Shaping a Nanobody Against a Bacterial Nucleotidyltransferase Domain

An arginine on a helix, flanked by hydrophobic side chains, is the landmark of this site on a bacterial nucleotidyltransferase domain-containing protein. All structures and binding outcomes here are computed, not measured.

Target: MAEKRTSIKKIAQTYVAALKKSHIHVLKAYLFGSYAQHRFSENSDIDIAIVSNDFSGNRFSDRRLIVPLRRSIDKRIDPLPYRPEDFNESDPLVSAILKTGIQIDQ

Starting nanobody: EVKLVESGGGLVQPGGSLRLSCAASGSIGPINLMGWYRQTPGKQRDLVADILSTGITFYGDSVKGRFTISRDNTKNTVYLQMNSLKPEDTAVYYCYGVKKGSGEYWGQGTQVTVSS

Modelled complex:
């Protein structure tokens, strides 16, 4: 059963709210990947870029701070943490996120 | 500098219980994530359980229902109550912590042995 983009955007908004309740200061958040590009299936990850000064820049430890929060929301959520200085167009993935991603309102 | 110190390991019979403790020192405020990994010789460290300072928990599949993680934020201390222990739970248990902005910290480990 295919899921509507509006429902996925709401799930992402709920996840960002949970991050804030867990004291992560979210500067920017973007939905990206297959759901942002209308190329998703029921098994697709919900890819969310999260920009915050609260991340150290170590991908392993940064993900441990935020991945557990998806459990009460939607297990398909795949968060990608960024420090602000790393979220720039010199990174090809960030460039793609800025080009085709959907910014999540805060 | 943040330091993590484990205690409570030891030898126990199958079906028994142990309670591990890990205290963090050198941090202003609570460590954001605290938890436990375990390692048997020749294998990678596996996540056992962790808990955010907000109380949200995660458990590895092999321990869910048998182990309970908890924490005391005022003491910066995490606890692992291990019930219904099996020989397969034999490992070195490492305390693990993440402080936002600073990164990760590891304890030196405590041996848990489940044997007749």
């Amino acid at each position: 059963m295919a899921e509507k983009r509006t429902s996925i955007k709401k799930i992402a908004q709920t996840y960002v709210a949970a991050l804030k309740k867990s004291h992560i200061h979210v500067l920017k958040a973007y939905l990206f990947g297959s759901y942002a590009q209308h190329r998703f299936s029921e098994n697709s990850d919900i890819d969310i870029a999260i920009v915050s000064n609260d991340f150290s820049g170590n991908r392993f430890s940064d993900r441990r701070l935020i991945v557990p929060l998806r459990r009460s929301i939607d297990k398909r959520i795949d968060p990608l943490p960024y420090r602000p200085e790393d979220f720039n167009e010199s990174d090809p993935l960030v460039s793609a996120i800025l080009k085709t991603g959907i910014q999540i309102d805060q | 500098e943040v330091k993590l110190v484990e205690s409570g390991g030891g030898l126990v019979q199958p079906g028994g219980s142990l309670r591990l403790s890990c205290a963090a020192s050198g941090s202003i405020g609570p460590i954001n994530l605290m938890g436990w990994y375990r390692q048997t010789p020749g294998k990678q460290r596996d996540l056992v359980a962790d808990i955010l300072s907000t109380g949200i928990t995660f458990y590895g599949d092999s321990v869910k229902g048998r182990f309970t993680i908890s924490r005391d934020n005022t003491k910066n201390t995490v606890y692992l109550q291990m019930n219904s222990l099996k020989p397969e739970d034999t490992a070195v248990y490492y305390c693990y912590g993440v402080k936002k902005g600073s990164g990760e910290y590891w304890g030196q480990g405590t041996q848990v042995t489940v044997s007749s």

Numbering runs sequentially along each chain, not by an antibody scheme. The arginine is target Arg64, initially paired with binder Asp50. Each candidate alters the baseline, the best design so far.

Candidate 1. With phenylalanine in place of Tyr96 in CDR3, the nanobody is predicted to associate less readily than the baseline. Tyrosine rests against target Phe60, whereas the variant has no reliable pose. Only a hydroxyl is removed, which suggests that a polar group helps here. Tyr96 stays.

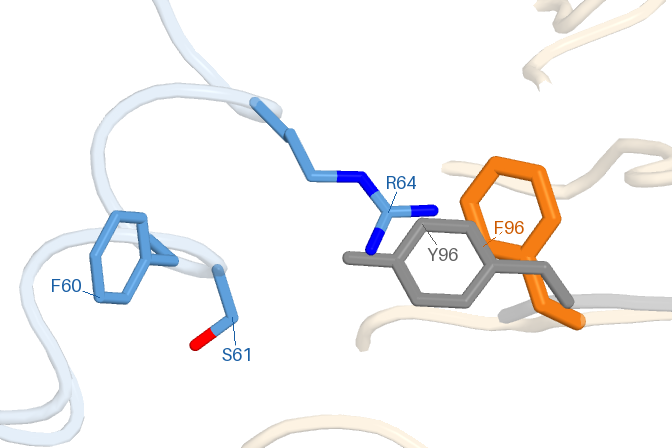
Phenylalanine in place of Tyr96 near target Phe60, Ser61 and Arg64, with the old side chain gray, the new orange and target residues blue. Only one of the repeated predictions is pictured each time, with dashes for its possible hydrogen bonds; the text counts only contacts that most of the models share.

Candidate 2. Take tyrosine in place of Leu52 in CDR2 and aspartate in place of Glu104 in CDR3: my read is a gain in predicted affinity. Tyr52 keeps leucine's contacts with target Leu65 and Leu69, adds Pro68 and hydrogen-bonds to the Leu65 backbone. Glu104 only grazed the target, but Asp104 meets its Ser61 and bridges to Arg64, while binder Asp50 loses its own bridge. Either substitution could be responsible, and both enter the baseline.

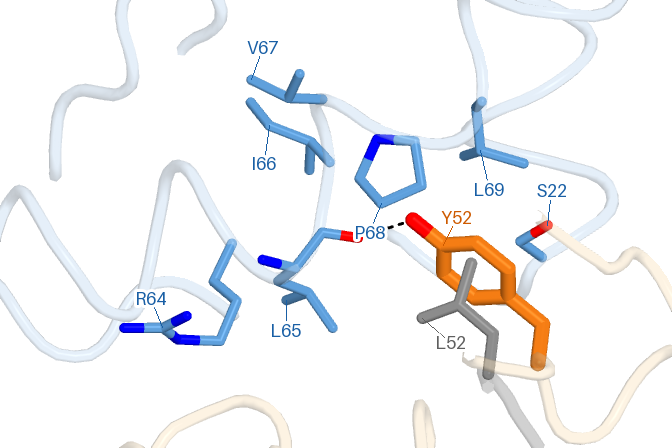
Tyrosine in place of Leu52, beside target Leu65, Pro68 and Leu69.

Candidate 3. Judged against the baseline, tryptophan in place of Phe58 in CDR2 improves predicted binding. Both rings lie against target Arg71, but the broader indole plausibly suits its flat, charged guanidinium better. Binder Asp50 also gains a salt bridge to Arg71, although Thr54 and Ile56 lose packing contacts. Trp58 is carried forward.

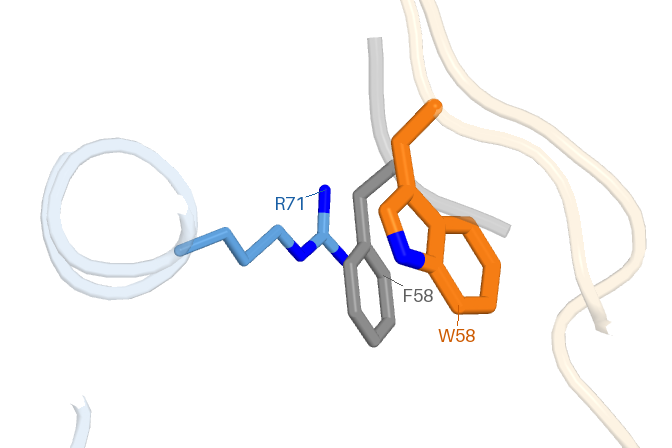
Tryptophan in place of Phe58, beside target Arg71.

Candidate 4. With lysine in place of Tyr96 and glutamate in place of Gly101, both in CDR3, modelled association is far poorer. In the baseline, Tyr96 leans on target Arg64 and Gly101 forms a backbone-to-backbone hydrogen bond with target Asp54. No dependable pose emerges for the variant. Each substitution brings like charges together, so repulsion is a reasonable guess. Neither is kept.

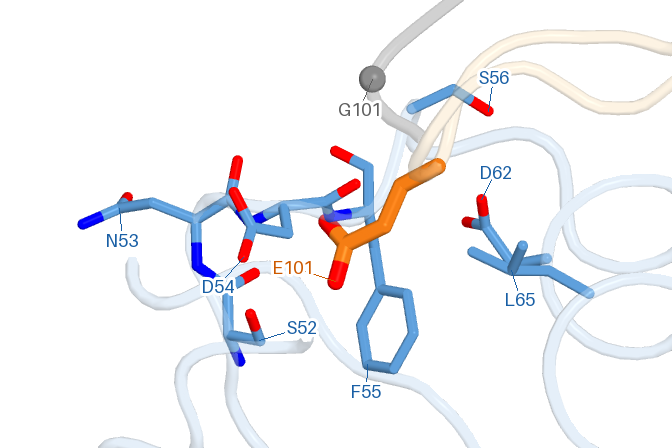
Glutamate in place of Gly101, overlaid on the baseline pose near target Asp54, Phe55 and Ser56.

Candidate 5. For methionine in place of Tyr52 and valine in place of Gly101, I read a large loss of predicted affinity. Methionine still covers target Pro68 and Leu69 but cannot make tyrosine's hydrogen bond to Leu65. Valine retains the backbone bond to target Asp54 and packs against it. The missing bond may matter, though contacts around target Arg64 shift too. The baseline stands.

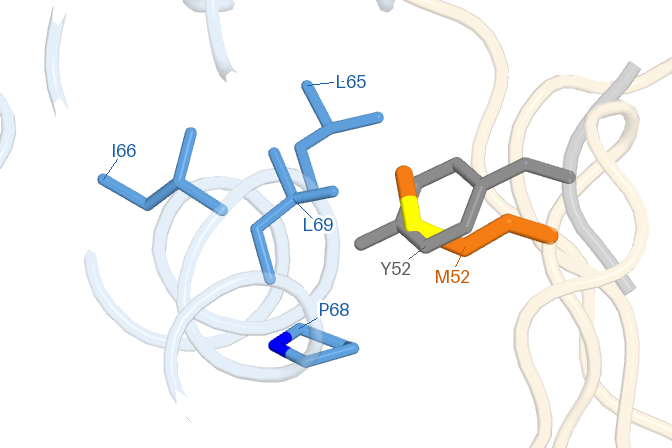
Methionine in place of Tyr52, beside target Leu65, Pro68 and Leu69.

Candidate 6. Against the baseline, proline in place of Ile56 in CDR2 and glutamine in place of Tyr96 confer better predicted binding. Isoleucine only brushed the target, and proline makes no lasting contact. Gln96 replaces packing on target Arg64 with a hydrogen bond, a natural role for an amide oxygen. Arg64 also regains binder Leu33 and Asp50 while releasing Asp104. Both substitutions are kept, and their effects cannot be separated.

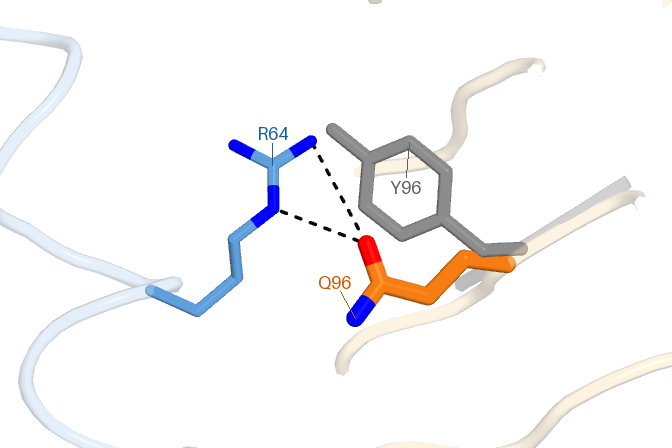
Glutamine in place of Tyr96, beside target Arg64.

Candidate 7. With aspartate in place of Asn32 in CDR1 and arginine in place of Trp58, the nanobody is expected to associate far less readily. The original residues contact target Leu65 and Arg71 respectively, and the variant cannot be placed with confidence. A charge beside leucine, or one arginine facing another, could explain this. Both are discarded.

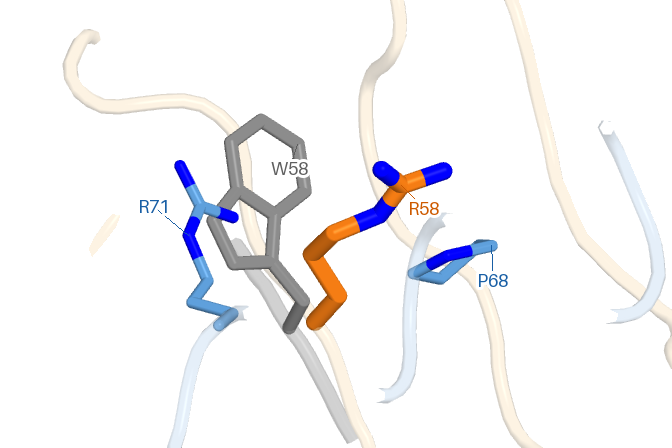
Arginine in place of Trp58, near target Pro68 and Arg71.

Candidate 8. Glutamate in place of Asn32, with glutamine in place of Asp50 in CDR2, reads as a steep fall in predicted affinity. Glu32 scarcely reaches target Leu65. Neutral Gln50 gives up the salt bridges to target Arg64 and Arg71, and binder Leu33, Tyr37 and Gln96 lose Arg64 as well, though Asp104 regains it. Asp50 may organize this whole network, but it is not tested alone. The baseline holds.

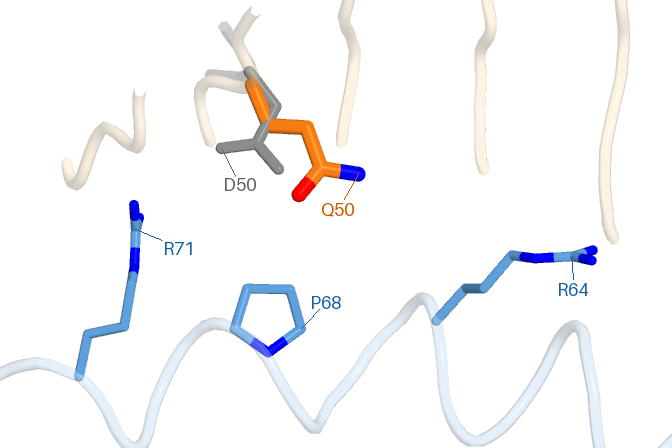
Glutamine in place of Asp50, near target Arg64, Pro68 and Arg71.

Candidate 9. Relative to the baseline, lysine in place of Tyr52 and histidine in place of Gly101 greatly diminish predicted binding. With no trustworthy pose, tyrosine's contacts along the helix and glycine's bond to target Asp54 have no clear replacements. Lysine is presumably a poor partner for the nonpolar target Pro68 and Leu69, and histidine may crowd the loop. Neither is retained.

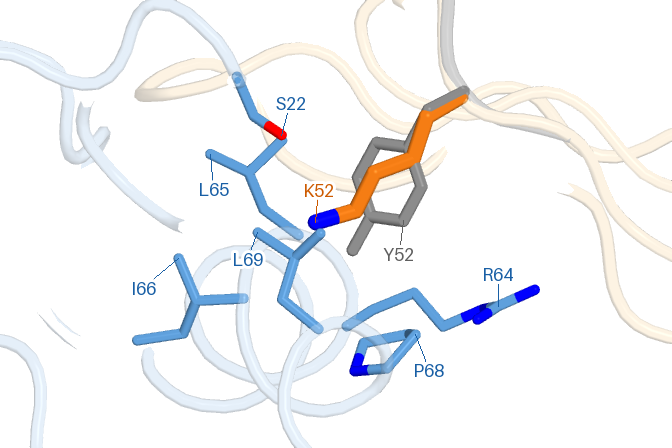
Lysine in place of Tyr52, overlaid on the baseline pose near target Leu65, Pro68 and Leu69.

Candidate 10. With proline in place of Thr54 in CDR2 and phenylalanine in place of Gly103 in CDR3, predicted association is much weaker. Pro54 keeps threonine's contact with target His23 and adds packing and a backbone hydrogen bond at Ser22. Gly103 was barely in contact, and Phe103 finds no steady partner. Binder Leu33, Lys100 and Asp104 each lose packing, but the contacts hardly explain so large a drop. The pair is dropped.

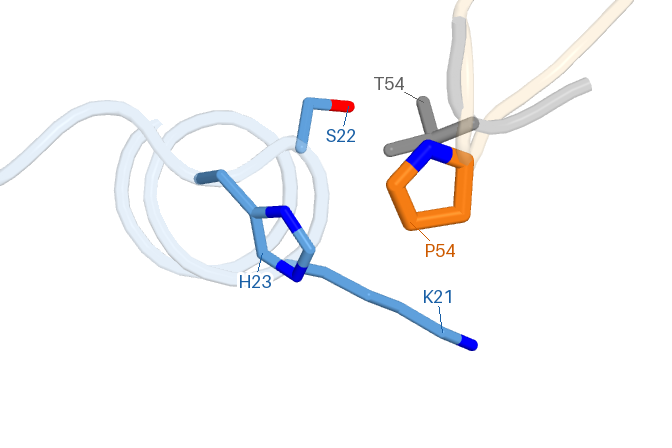
Proline in place of Thr54, near target Lys21, Ser22 and His23.

Candidate 11. My read on proline in place of Leu33 in CDR1, with glutamate in place of Gly103, is a large loss of modelled affinity. Leucine supports target Arg64, glycine skims target Ser56 and Ser61, and the variant's pose is uncertain. Either substitution might disturb the local backbone. The baseline is unchanged.

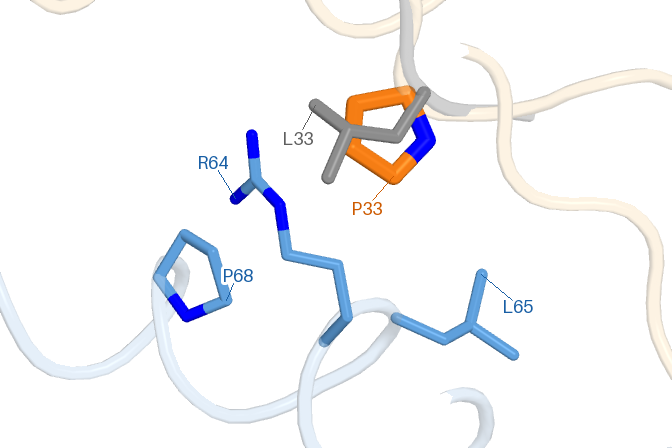
Proline in place of Leu33, overlaid on the baseline pose near target Arg64, Leu65 and Pro68.

Candidate 12. Compared with the baseline, phenylalanine in place of Leu33 and leucine in place of Gly103 sharply reduce predicted binding. Again no reliable pose results. Leucine may fit against target Arg64 better than either ring. However, all three candidates that replace Gly103 fare badly, so glycine's flexibility could equally be the issue. Both original residues stay.

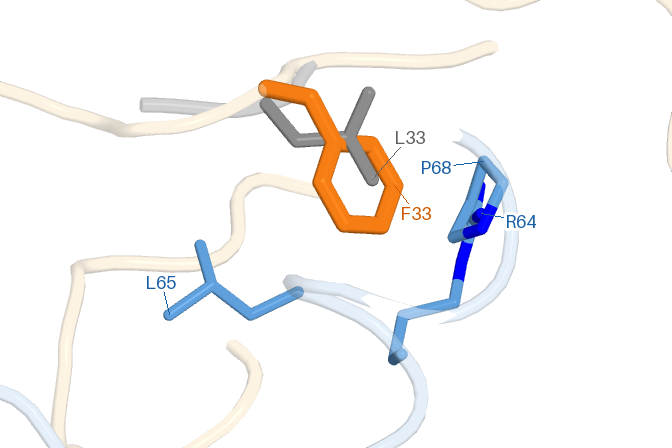
Phenylalanine in place of Leu33, overlaid on the baseline pose near target Arg64, Leu65 and Pro68.

Candidate 13. With threonine in place of Tyr52 and isoleucine in place of Lys100 in CDR3, the nanobody is predicted to associate far less readily. Lysine hydrogen-bonds to the target His23 backbone, lies along Ile24 and forms a salt bridge with Asp54. Isoleucine's side chain can make neither polar interaction, and threonine probably lacks tyrosine's reach. The variant has no convincing pose and is set aside.

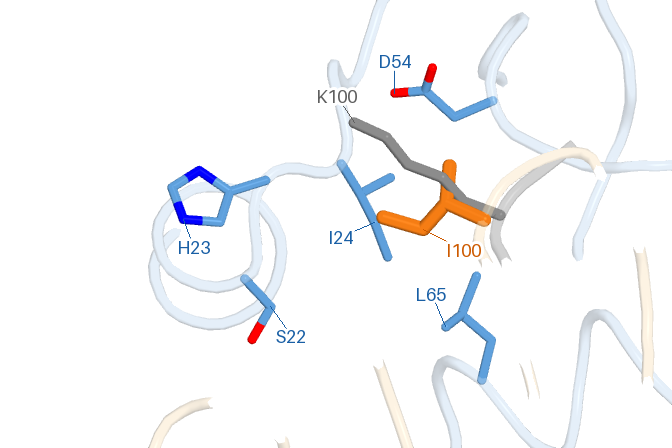
Isoleucine in place of Lys100, near target His23, Ile24 and Asp54.

Candidate 14. Asparagine in place of Lys100 probably makes no real difference to predicted affinity. It preserves the bond to the target His23 backbone and exchanges the Asp54 salt bridge for a hydrogen bond. The Ile24 contact goes, while binder Asn32 gains a bond to the target Ser22 backbone and Leu33 reaches Leu65. Hydrogen bonding thus seems to matter more here than charge. Lys100 remains.

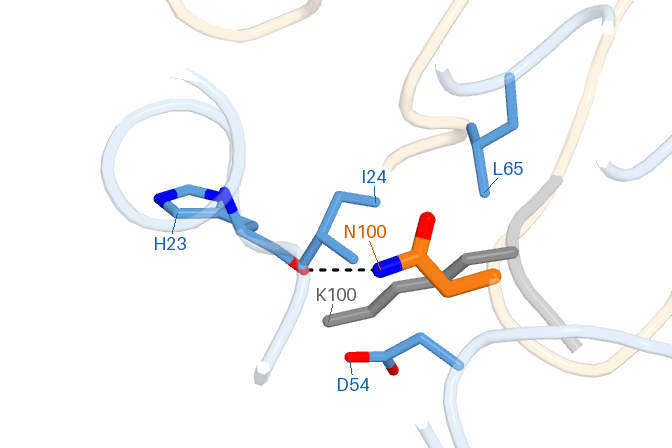
Asparagine in place of Lys100, near target His23, Ile24 and Asp54.

Candidate 15. Judged against the baseline, proline in place of Asp50 and aspartate in place of Tyr52 leave predicted binding far weaker. The model settles on no clear pose. Proline cannot bridge target Arg64 and Arg71, and aspartate would put a charge where tyrosine covers Pro68 and Leu69, so either could be costly. Neither is adopted.

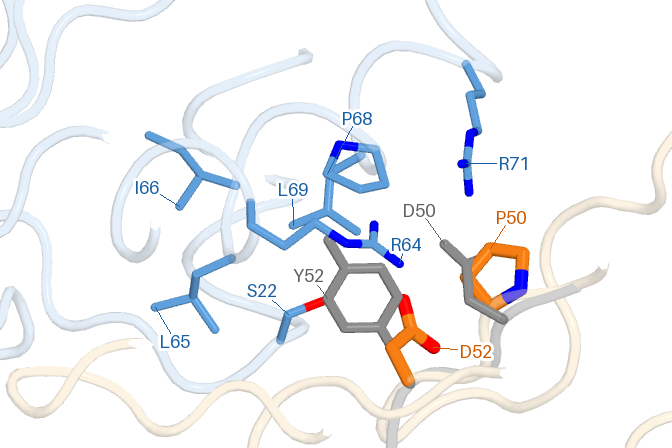
Proline in place of Asp50 and aspartate in place of Tyr52, overlaid on the baseline pose near target Arg64, Leu65, Leu69 and Arg71.

Candidate 16. With isoleucine in place of Tyr52 and serine in place of Gly101, computed association is much poorer. Isoleucine keeps target Leu69 but loses Pro68 and the Leu65 hydrogen bond. Serine preserves the backbone bond to target Asp54, and binder Asp104 and Trp106 now touch target Phe60. The losses at position 52 are a plausible cause, although serine cannot be excluded. The baseline stays.

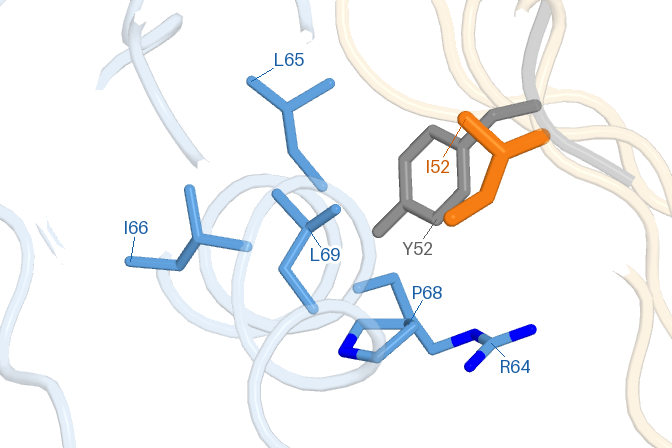
Isoleucine in place of Tyr52, beside target Leu65, Pro68 and Leu69.

The best design is candidate 6, carrying Tyr52, Pro56, Trp58, Gln96 and Asp104. Its interface is modelled with confidence, and it is predicted to bind far better than the starting nanobody.

Final nanobody: EVKLVESGGGLVQPGGSLRLSCAASGSIGPINLMGWYRQTPGKQRDLVADIYSTGPTWYGDSVKGRFTISRDNTKNTVYLQMNSLKPEDTAVYYCQGVKKGSGDYWGQGTQVTVSS

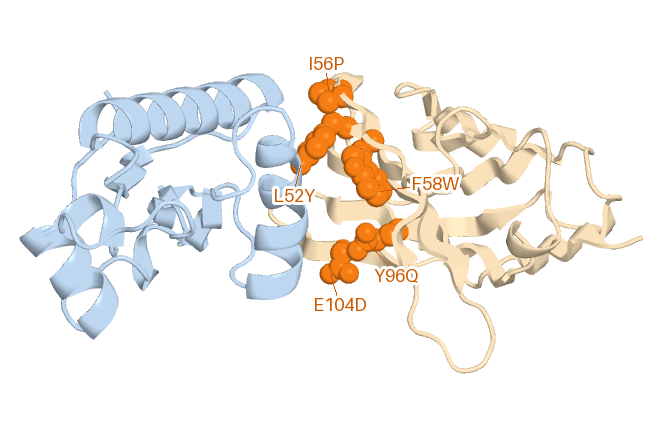
The final complex, with the target pale blue, the nanobody pale orange and side chains that differ from the start as orange spheres.

What does this target want? Around its arginines, the predictions favor an acid at binder position 50 bridging Arg64 and Arg71, and tryptophan at 58 against Arg71. Arg64 also takes hydrogen bonds from binder Gln96 and framework Tyr37, with packing from Leu33 and Val98. Over target Leu65, Pro68 and Leu69, they favor tyrosine at 52, which both covers the helix and bonds to its backbone. At target His23 and Asp54, they favor a hydrogen-bond donor at binder position 100, either lysine or asparagine.

The predictions argue against phenylalanine at binder position 96. They also discourage positive charges facing the arginines, acids at 32, and replacing Asp50, Tyr52, Gly101 or Gly103, though these cautions all rest on paired substitutions.